Interviewer: The starting design is a nanobody against a phage tail assembly chaperone-like domain-containing protein, with both chains numbered sequentially.

Target: MRYNMNDALLVWKPDSEYVIRGESYSGLEWQSSDTKPTEEEITAKVTELNNAEPMRLLRVERDKRLAACDWRASSDLTLTNDWKTYRQALRDLPASASPKLDSYAELDLSSVSFPTEPS

Starting nanobody: QVQLQESGGGLVQAGGSLRLSCAASGHTSSITFMGWFRQAPGKEREFVGAISWSGRATSYADSVKDRFTISRDNAKNTVYLEMNNLKPEDTAVYYCAAVRVPRDSSGYLDPDYYWGQGTQVTVSS

Predicted complex (target, then binder):
């Protein structure tokens, strides 16, 4: 999910008291004693979160793929070398990938070279 | 794991009201905020409103800011969305979300989203 000012404040300032009505800084009514963030500070946080989102979604998808084969690593089974290699490639993927978002702000699967499952 | 159960959706005439509920269960102690999103057919899922876990911060999208109210019942781990003066444009599947915000090993914020299965709201003209 792509972040806006509303999301950024909830993530960044979970203990502050405020109301935001609408999607602009002018709708922000600060009610706690801590310092109200400036529009520039909030904009910087929005940028930080959006820049991190493709990699966050890659990790979510990668973890789903690991979970789908976790049963193969059960103590009463033998994890083959092909599956060990596949799982390690999944774990290594964030270090080399440059994920992007599609037009729906979801992970663009074509932007990532996921390893192929063993047969 | 956090499990979310929405309720309260349905069919209502334009100008009417509905109240959605979202009950959180499981590992709720680390939730930072809960919120509502909606998705109409053929459109992206969009933010509706959110409330911090303390109940002290609320946030509303432009399209609903004068008509919807979000609140939290601390004792029941439940968040409500009171929707008033409903319009046909409010027709959508409404999803509850709970968000935890751990920090990664570098200290950056790393939000985790948990989603409900959604509840249909249909506003007839």
């Amino acid at each position: 999910m792509r972040y806006n000012m509303n999301d950024a404040l909830l993530v960044w300032k979970p203990d502050s008291e405020y109301v935001i009505r609408g999607e602009s800084y002018s709708g922000l009514e600060w009610q706690s004693s801590d310092t109200k963030p400036t529009e520039e500070e909030i904009t910087a946080k929005v940028t930080e979160l959006n820049n991190a989102e493709p990699m966050r979604l890659l990790r979510v998808e990668r973890d789903k793929r690991l979970a789908a084969c976790d049963w193969r690593a059960s103590s009463d089974l033998t994890l083959t070398n092909d599956w060990k290699t596949y799982r390690q490639a999944l774990r290594d993927l964030p270090a080399s990938a440059s994920p992007k978002l599609d037009s729906y702000a979801e992970l663009d699967l074509s932007s990532v070279s996921f390893p192929t499952e063993p047969s | 794991q956090v499990q979310l159960q929405e309720s309260g959706g349905g069919l209502v005439q334009a100008g009417g009201s509905l109240r959605l509920s979202c009950a959180a269960s499981g590992h709720t102690s680390s939730i930072t905020f809960m919120g509502w999103f909606r998705q109409a057919p053929g459109k992206e899922r969009e933010f509706v409103g959110a409330i911090s876990w303390s109940g002290r911060a609320t946030s509303y999208a432009d399209s609903v800011k004068d008509r919807f109210t979000i609140s939290r019942d601390n004792a029941k781990n439940t968040v409500y969305l009171e929707m008033n003066n409903l319009k046909p444009e409010d027709t959508a599947v409404y999803y509850c979300a709970a968000v935890r915000v751990p920090r990664d090993s570098s200290g950056y914020l790393d939000p985790d989203y948990y989603w409900g299965q959604g509840t249909q709201v249909t506003v007839s003209s």

How does it sit?

Designer: CDR2 and the adjoining framework run along the target's Tyr18 to Gly22, pairing backbone to backbone. CDR1 and CDR3 cover the target's helical Leu10, Val11 and Trp12. Every structure and outcome here is computed, not measured.

Interviewer: The first candidate carries S52A, R56H and P111G. What do the original residues touch?

Designer: In CDR2, Ser52 grazes the target's Leu10 and Pro14, while Arg56 forms a salt bridge with Glu17. CDR3's Pro111 rests on Tyr3. The candidate is less likely to bind, by the model, and has no reliable pose. Histidine may forfeit the salt bridge, and glycine may loosen the loop.

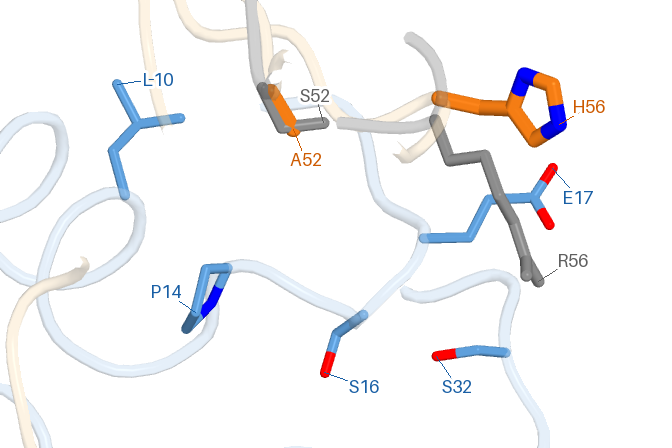
R56H and S52A overlaid on the earlier pose, with old side chains gray, new ones orange and target residues, including Leu10, Pro14 and Glu17, blue. These views use one predicted model apiece and draw its polar contacts as dashes; the discussion ignores those that don't recur across predictions.

Interviewer: What about F33L, A50W and L109Q?

Designer: CDR1's Phe33 and CDR2's Ala50 meet the target's Leu10, and Phe33 and CDR3's Leu109 meet Val11. Predicted binding is weaker, with no dependable placement. Tryptophan could crowd this greasy patch, and polar glutamine may suit it poorly.

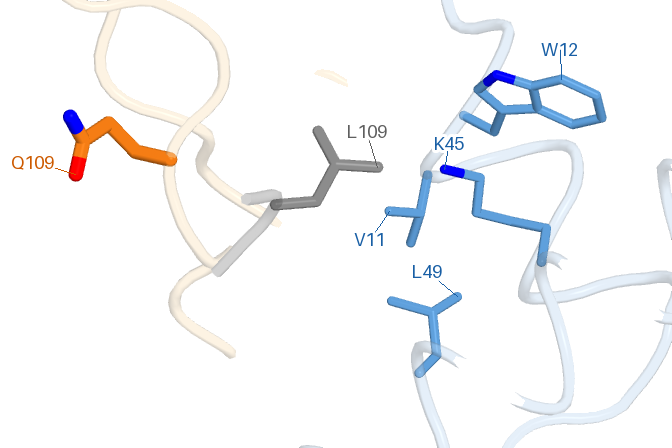
L109Q overlaid on the earlier pose, near target Val11 and Trp12.

Interviewer: And F33Y with T58R?

Designer: Phe33 covers that same patch, and CDR2's Thr58 makes backbone hydrogen bonds to the target's Tyr18 and Ile20. This candidate is predicted to bind more tightly and becomes the incumbent, the design to beat. Tyr33 retains Leu10 but not Val11, and Arg58 keeps the backbone bonds. The contacts don't explain the gain.

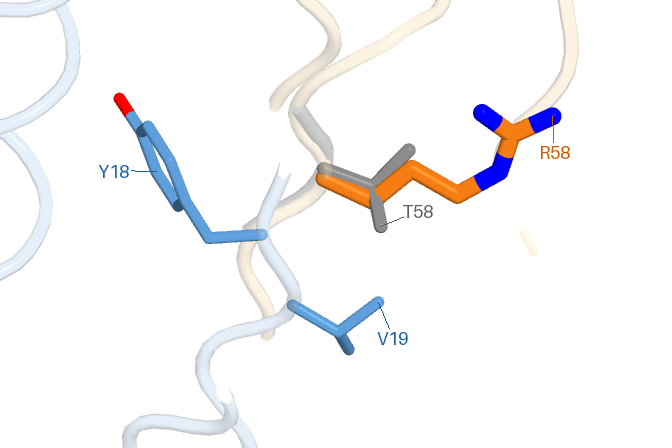
T58R beside target Tyr18 and Val19.

Interviewer: How do S52I, D112T and Y113W fare?

Designer: Ser52 sits at the edge of the target's Leu10 and Pro14. In CDR3, Asp112 has no lasting contact, and Tyr113 leans on the target's Arg56. By the model, the candidate is far less likely to bind. No trustworthy pose emerges; branched isoleucine might not fit, but any of the three could be responsible.

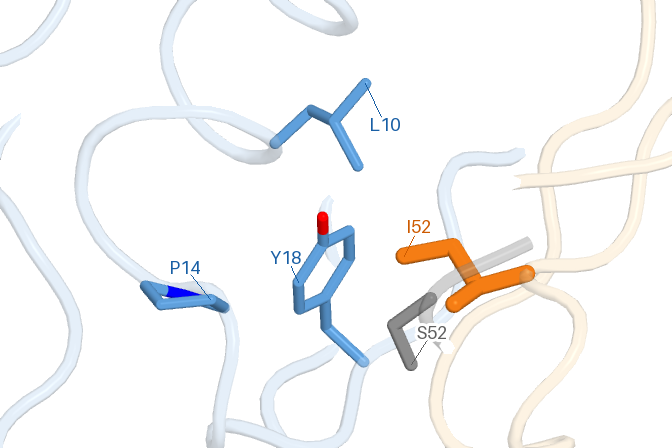
S52I with target Leu10, Pro14 and Tyr18.

Interviewer: Suppose the incumbent takes S59Y and L109Y.

Designer: CDR2's Ser59 hydrogen-bonds to the target's Asn6 and touches Ile20, while Leu109 lies against Val11. The pair is predicted to bind more weakly. Tyr59 keeps both neighbours but loses the hydrogen bond, Tyr109 finds no stable partner, and the nanobody shifts. The rings may be too bulky for the original seating.

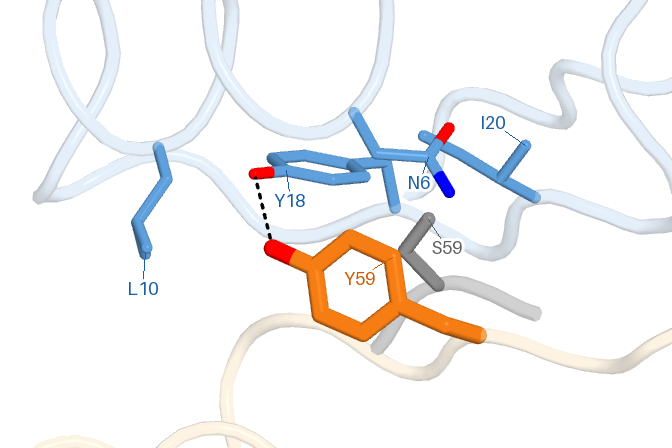
S59Y among target Asn6, Leu10, Tyr18 and Ile20.

Interviewer: What happens with D112E and Y113W?

Designer: Asp112 is still unengaged, and Tyr113 contacts the target's Arg56. The prediction is tighter binding, so both substitutions enter the incumbent. Trp113 lies against the target's Arg2 and Tyr3 and hydrogen-bonds to Tyr3, while Glu112 only brushes Arg56. The broad indole plausibly anchors CDR3 at the target's N-terminus, though the two effects aren't separated.

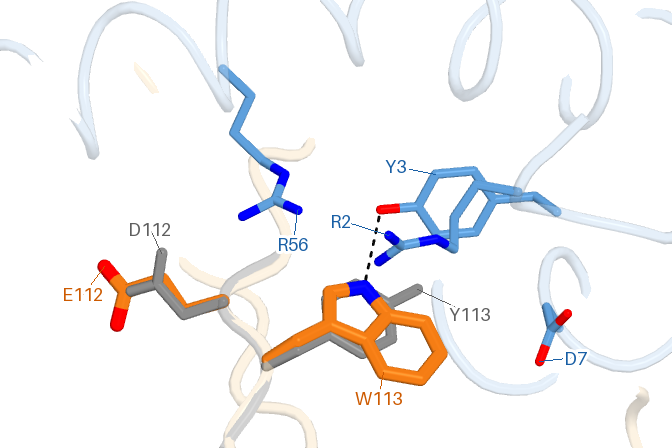
Y113W and D112E near target Arg2, Tyr3 and Arg56.

Interviewer: Take R58V with L109R.

Designer: Arg58 pairs with the target's strand, and Leu109 now nestles among its Val11, Trp12 and Lys45. This version is much less likely to bind, by the model, and lacks a convincing pose. Arginine would put positive charge on a hydrophobic patch beside a lysine, a possible cause.

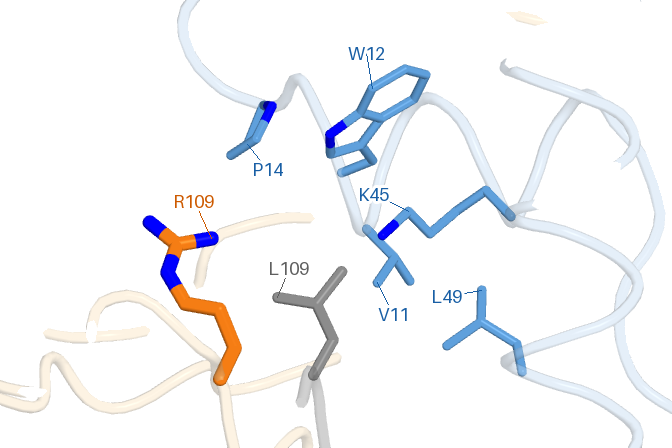
L109R overlaid on the earlier pose, near target Val11, Trp12 and Lys45.

Interviewer: What of I51L, P102R and Y108S?

Designer: CDR2's Ile51 skims the target's Leu10. In CDR3, Pro102 makes no consistent contact, and Tyr108 presses on Glu48. The candidate is predicted to bind far more tightly and takes over as incumbent. The new residues themselves touch little. Elsewhere, though, framework Phe37 reaches the target's Met1, and framework Glu44 gains a salt bridge with Arg2 and contact with Tyr104. Perhaps a reshaped CDR3 lets the framework approach, but no single substitution can be credited.

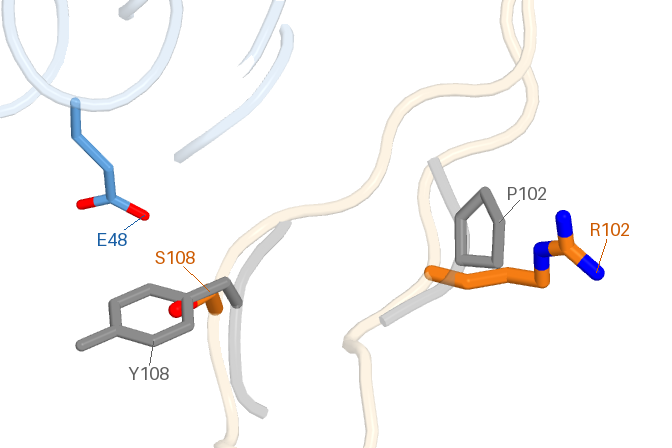
Y108S and P102R with target Glu48.

Interviewer: Next come T32R and R103N.

Designer: CDR1's Thr32 rests on the target's Pro14, and CDR3's Arg103 lightly touches Trp12. Binding is predicted to be much weaker. Arg32 adds contacts with Leu10 and Val11, including a hydrogen bond to Val11's backbone, while Asn103 disengages. However, the binder's Phe37 and Glu44 lose their partners, which may outweigh the local gains.

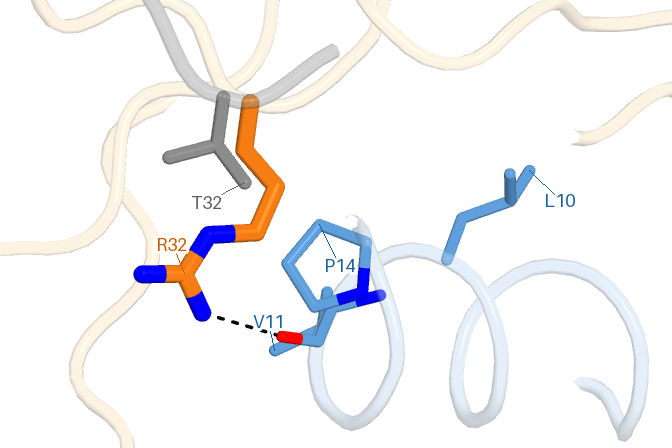
T32R beside target Leu10, Val11 and Pro14.

Interviewer: How about A57W with W113E?

Designer: CDR2's Ala57 sits against the target's Tyr18. Trp113 by now spans its Met1, Tyr3 and Arg56, still hydrogen-bonding to Tyr3. The model makes this candidate far less likely to bind. Trp57 spreads onto Asn6 and Leu10, but Glu113 scarcely reaches Arg2, and the pose moves. Extra bulk in CDR2 apparently cannot replace the indole's contacts, and may itself displace the binder.

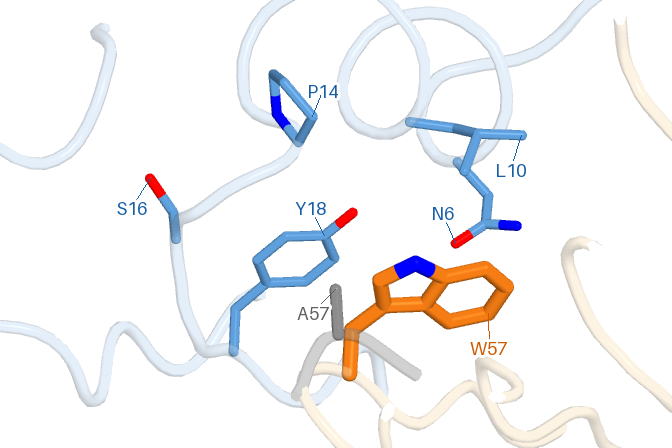
A57W near target Asn6, Leu10 and Tyr18.

Interviewer: And L109F with W113Y?

Designer: Leu109 contacts the target's Val11, Trp12 and Lys45, with its backbone hydrogen-bonded to Glu48, and Trp113 holds Tyr3. Much weaker binding is predicted. Phe109 adds Leu49 but drops the Glu48 bond. Tyr113 bonds to Arg2 instead of Tyr3, and the binder's Glu44 loses its salt bridge to that arginine. Aromatic character alone seems insufficient at 113.

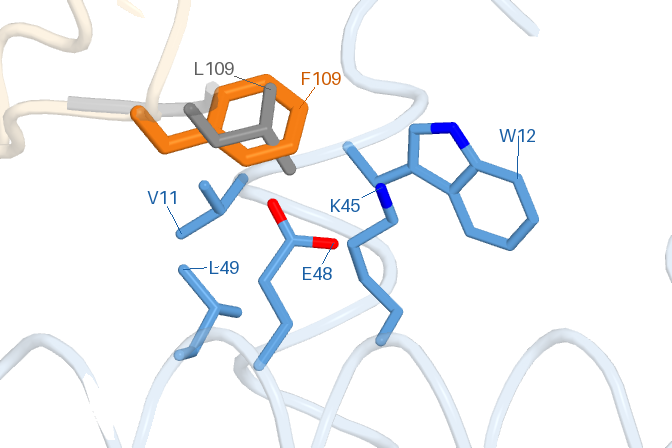
L109F among target Val11, Trp12, Lys45, Glu48 and Leu49.

Interviewer: What do A50F and S59T do?

Designer: Ala50 just reaches the target's Leu10, while Ser59 hydrogen-bonds to Asn6 and touches Ile20. The candidate is far less likely to bind, by the model, with no settled pose. As with tryptophan earlier, a ring at 50 may lack room, though threonine's extra methyl could also interfere.

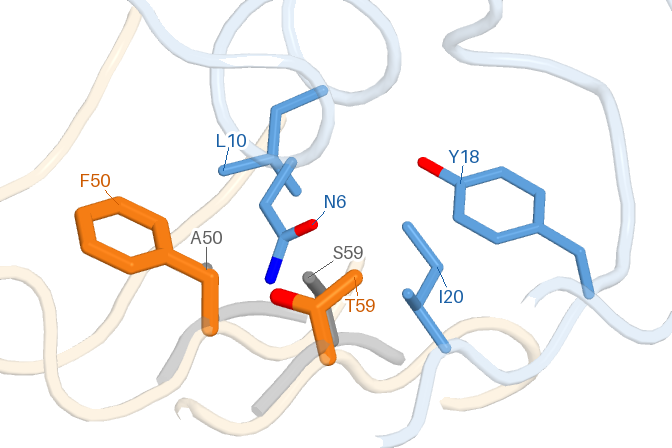
S59T and A50F near target Asn6, Leu10 and Ile20.

Interviewer: Consider Y33F and P111H.

Designer: Tyr33 currently covers the target's Leu10 and Val11, and Pro111 contacts Tyr3 and Leu49. This one is predicted to bind far more weakly, and its placement is uncertain. Phenylalanine at 33 is compatible with the starting pose, so suspicion leans toward histidine, which is more polar and lacks proline's rigidity.

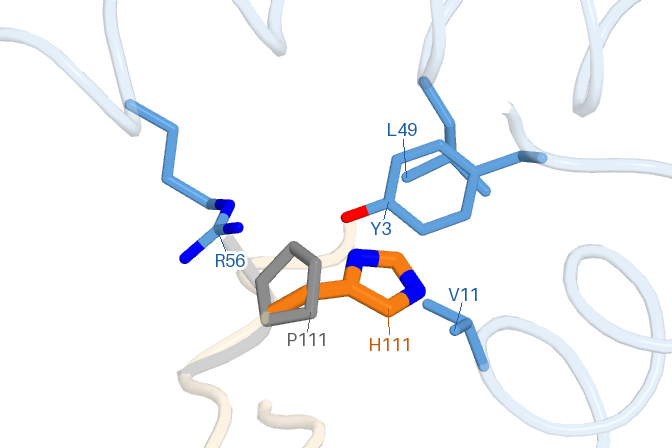
P111H overlaid on the earlier pose, near target Tyr3 and Leu49.

Interviewer: What about R58M and W113I?

Designer: Arg58 supplies backbone bonds to the target's Tyr18 and Ile20, and Trp113 covers Met1, Tyr3 and Arg56. Predicted binding weakens greatly. Met58 preserves the pairing, but Ile113 makes only glancing contacts, and the framework's Phe37 and Glu44 come away. Isoleucine probably lacks the indole's reach, and its side chain cannot hydrogen-bond.

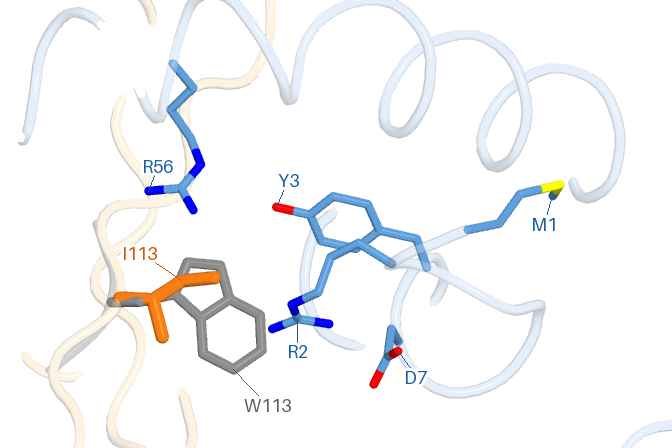
W113I near target Met1, Arg2, Tyr3 and Arg56.

Interviewer: And S52L, R58F and D110K?

Designer: Ser52 borders the target's Leu10 and Pro14, Arg58 pairs with its strand, and CDR3's Asp110 grazes its Arg56. By the model, binding is much less likely, and no credible pose appears. Lysine could repel that arginine, or losing serine could disturb CDR2.

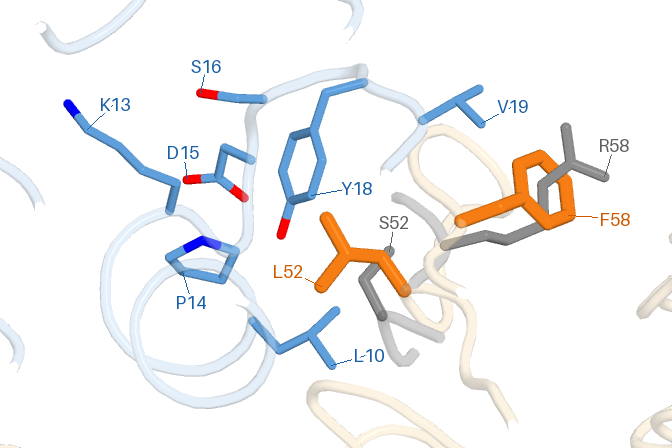
R58F and S52L near target Leu10, Pro14, Tyr18 and Val19.

Interviewer: Which design comes out best overall?

Designer: The incumbent carrying F33Y, I51L, T58R, P102R, Y108S, D112E and Y113W. It is predicted to bind far more tightly than the start, with a confidently modelled interface.

Its sequence: QVQLQESGGGLVQAGGSLRLSCAASGHTSSITYMGWFRQAPGKEREFVGALSWSGRARSYADSVKDRFTISRDNAKNTVYLEMNNLKPEDTAVYYCAAVRVRRDSSGSLDPEWYWGQGTQVTVSS

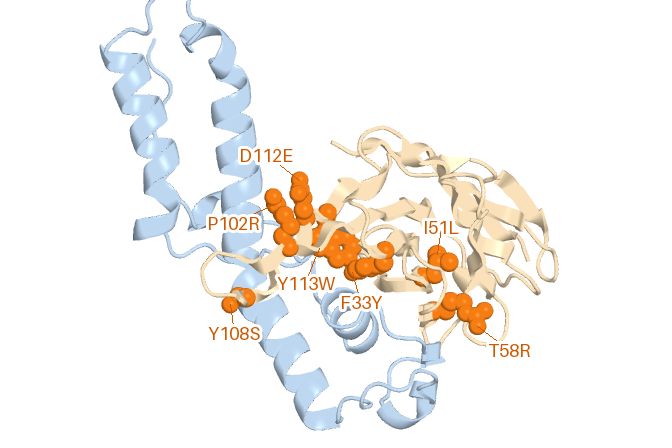
The whole final complex, with the target pale blue, the binder pale orange and side chains that differ from the start as orange spheres.

Interviewer: So what does this target want from a binder?

Designer: The predictions favor backbone pairing from binder positions 56, 58 and 60 to the target's Tyr18, Ile20 and Gly22, with small Ser59 bonding to Asn6. The hydrophobic patch of Leu10, Val11 and Trp12 suits the binder's aromatic Tyr33 and aliphatic Val101 and Leu109. The target's N-terminus suits rigid Pro111, the large hydrogen-bonding Trp113, Phe37 against Met1, and acidic Glu44 opposite Arg2.

They argue against bulk at binder positions 50 and 59, replacing Ser52, Leu109 or Pro111, shrinking Trp113, and adding local contacts at the framework's expense. Since every substitution comes with others, these are patterns rather than isolated effects.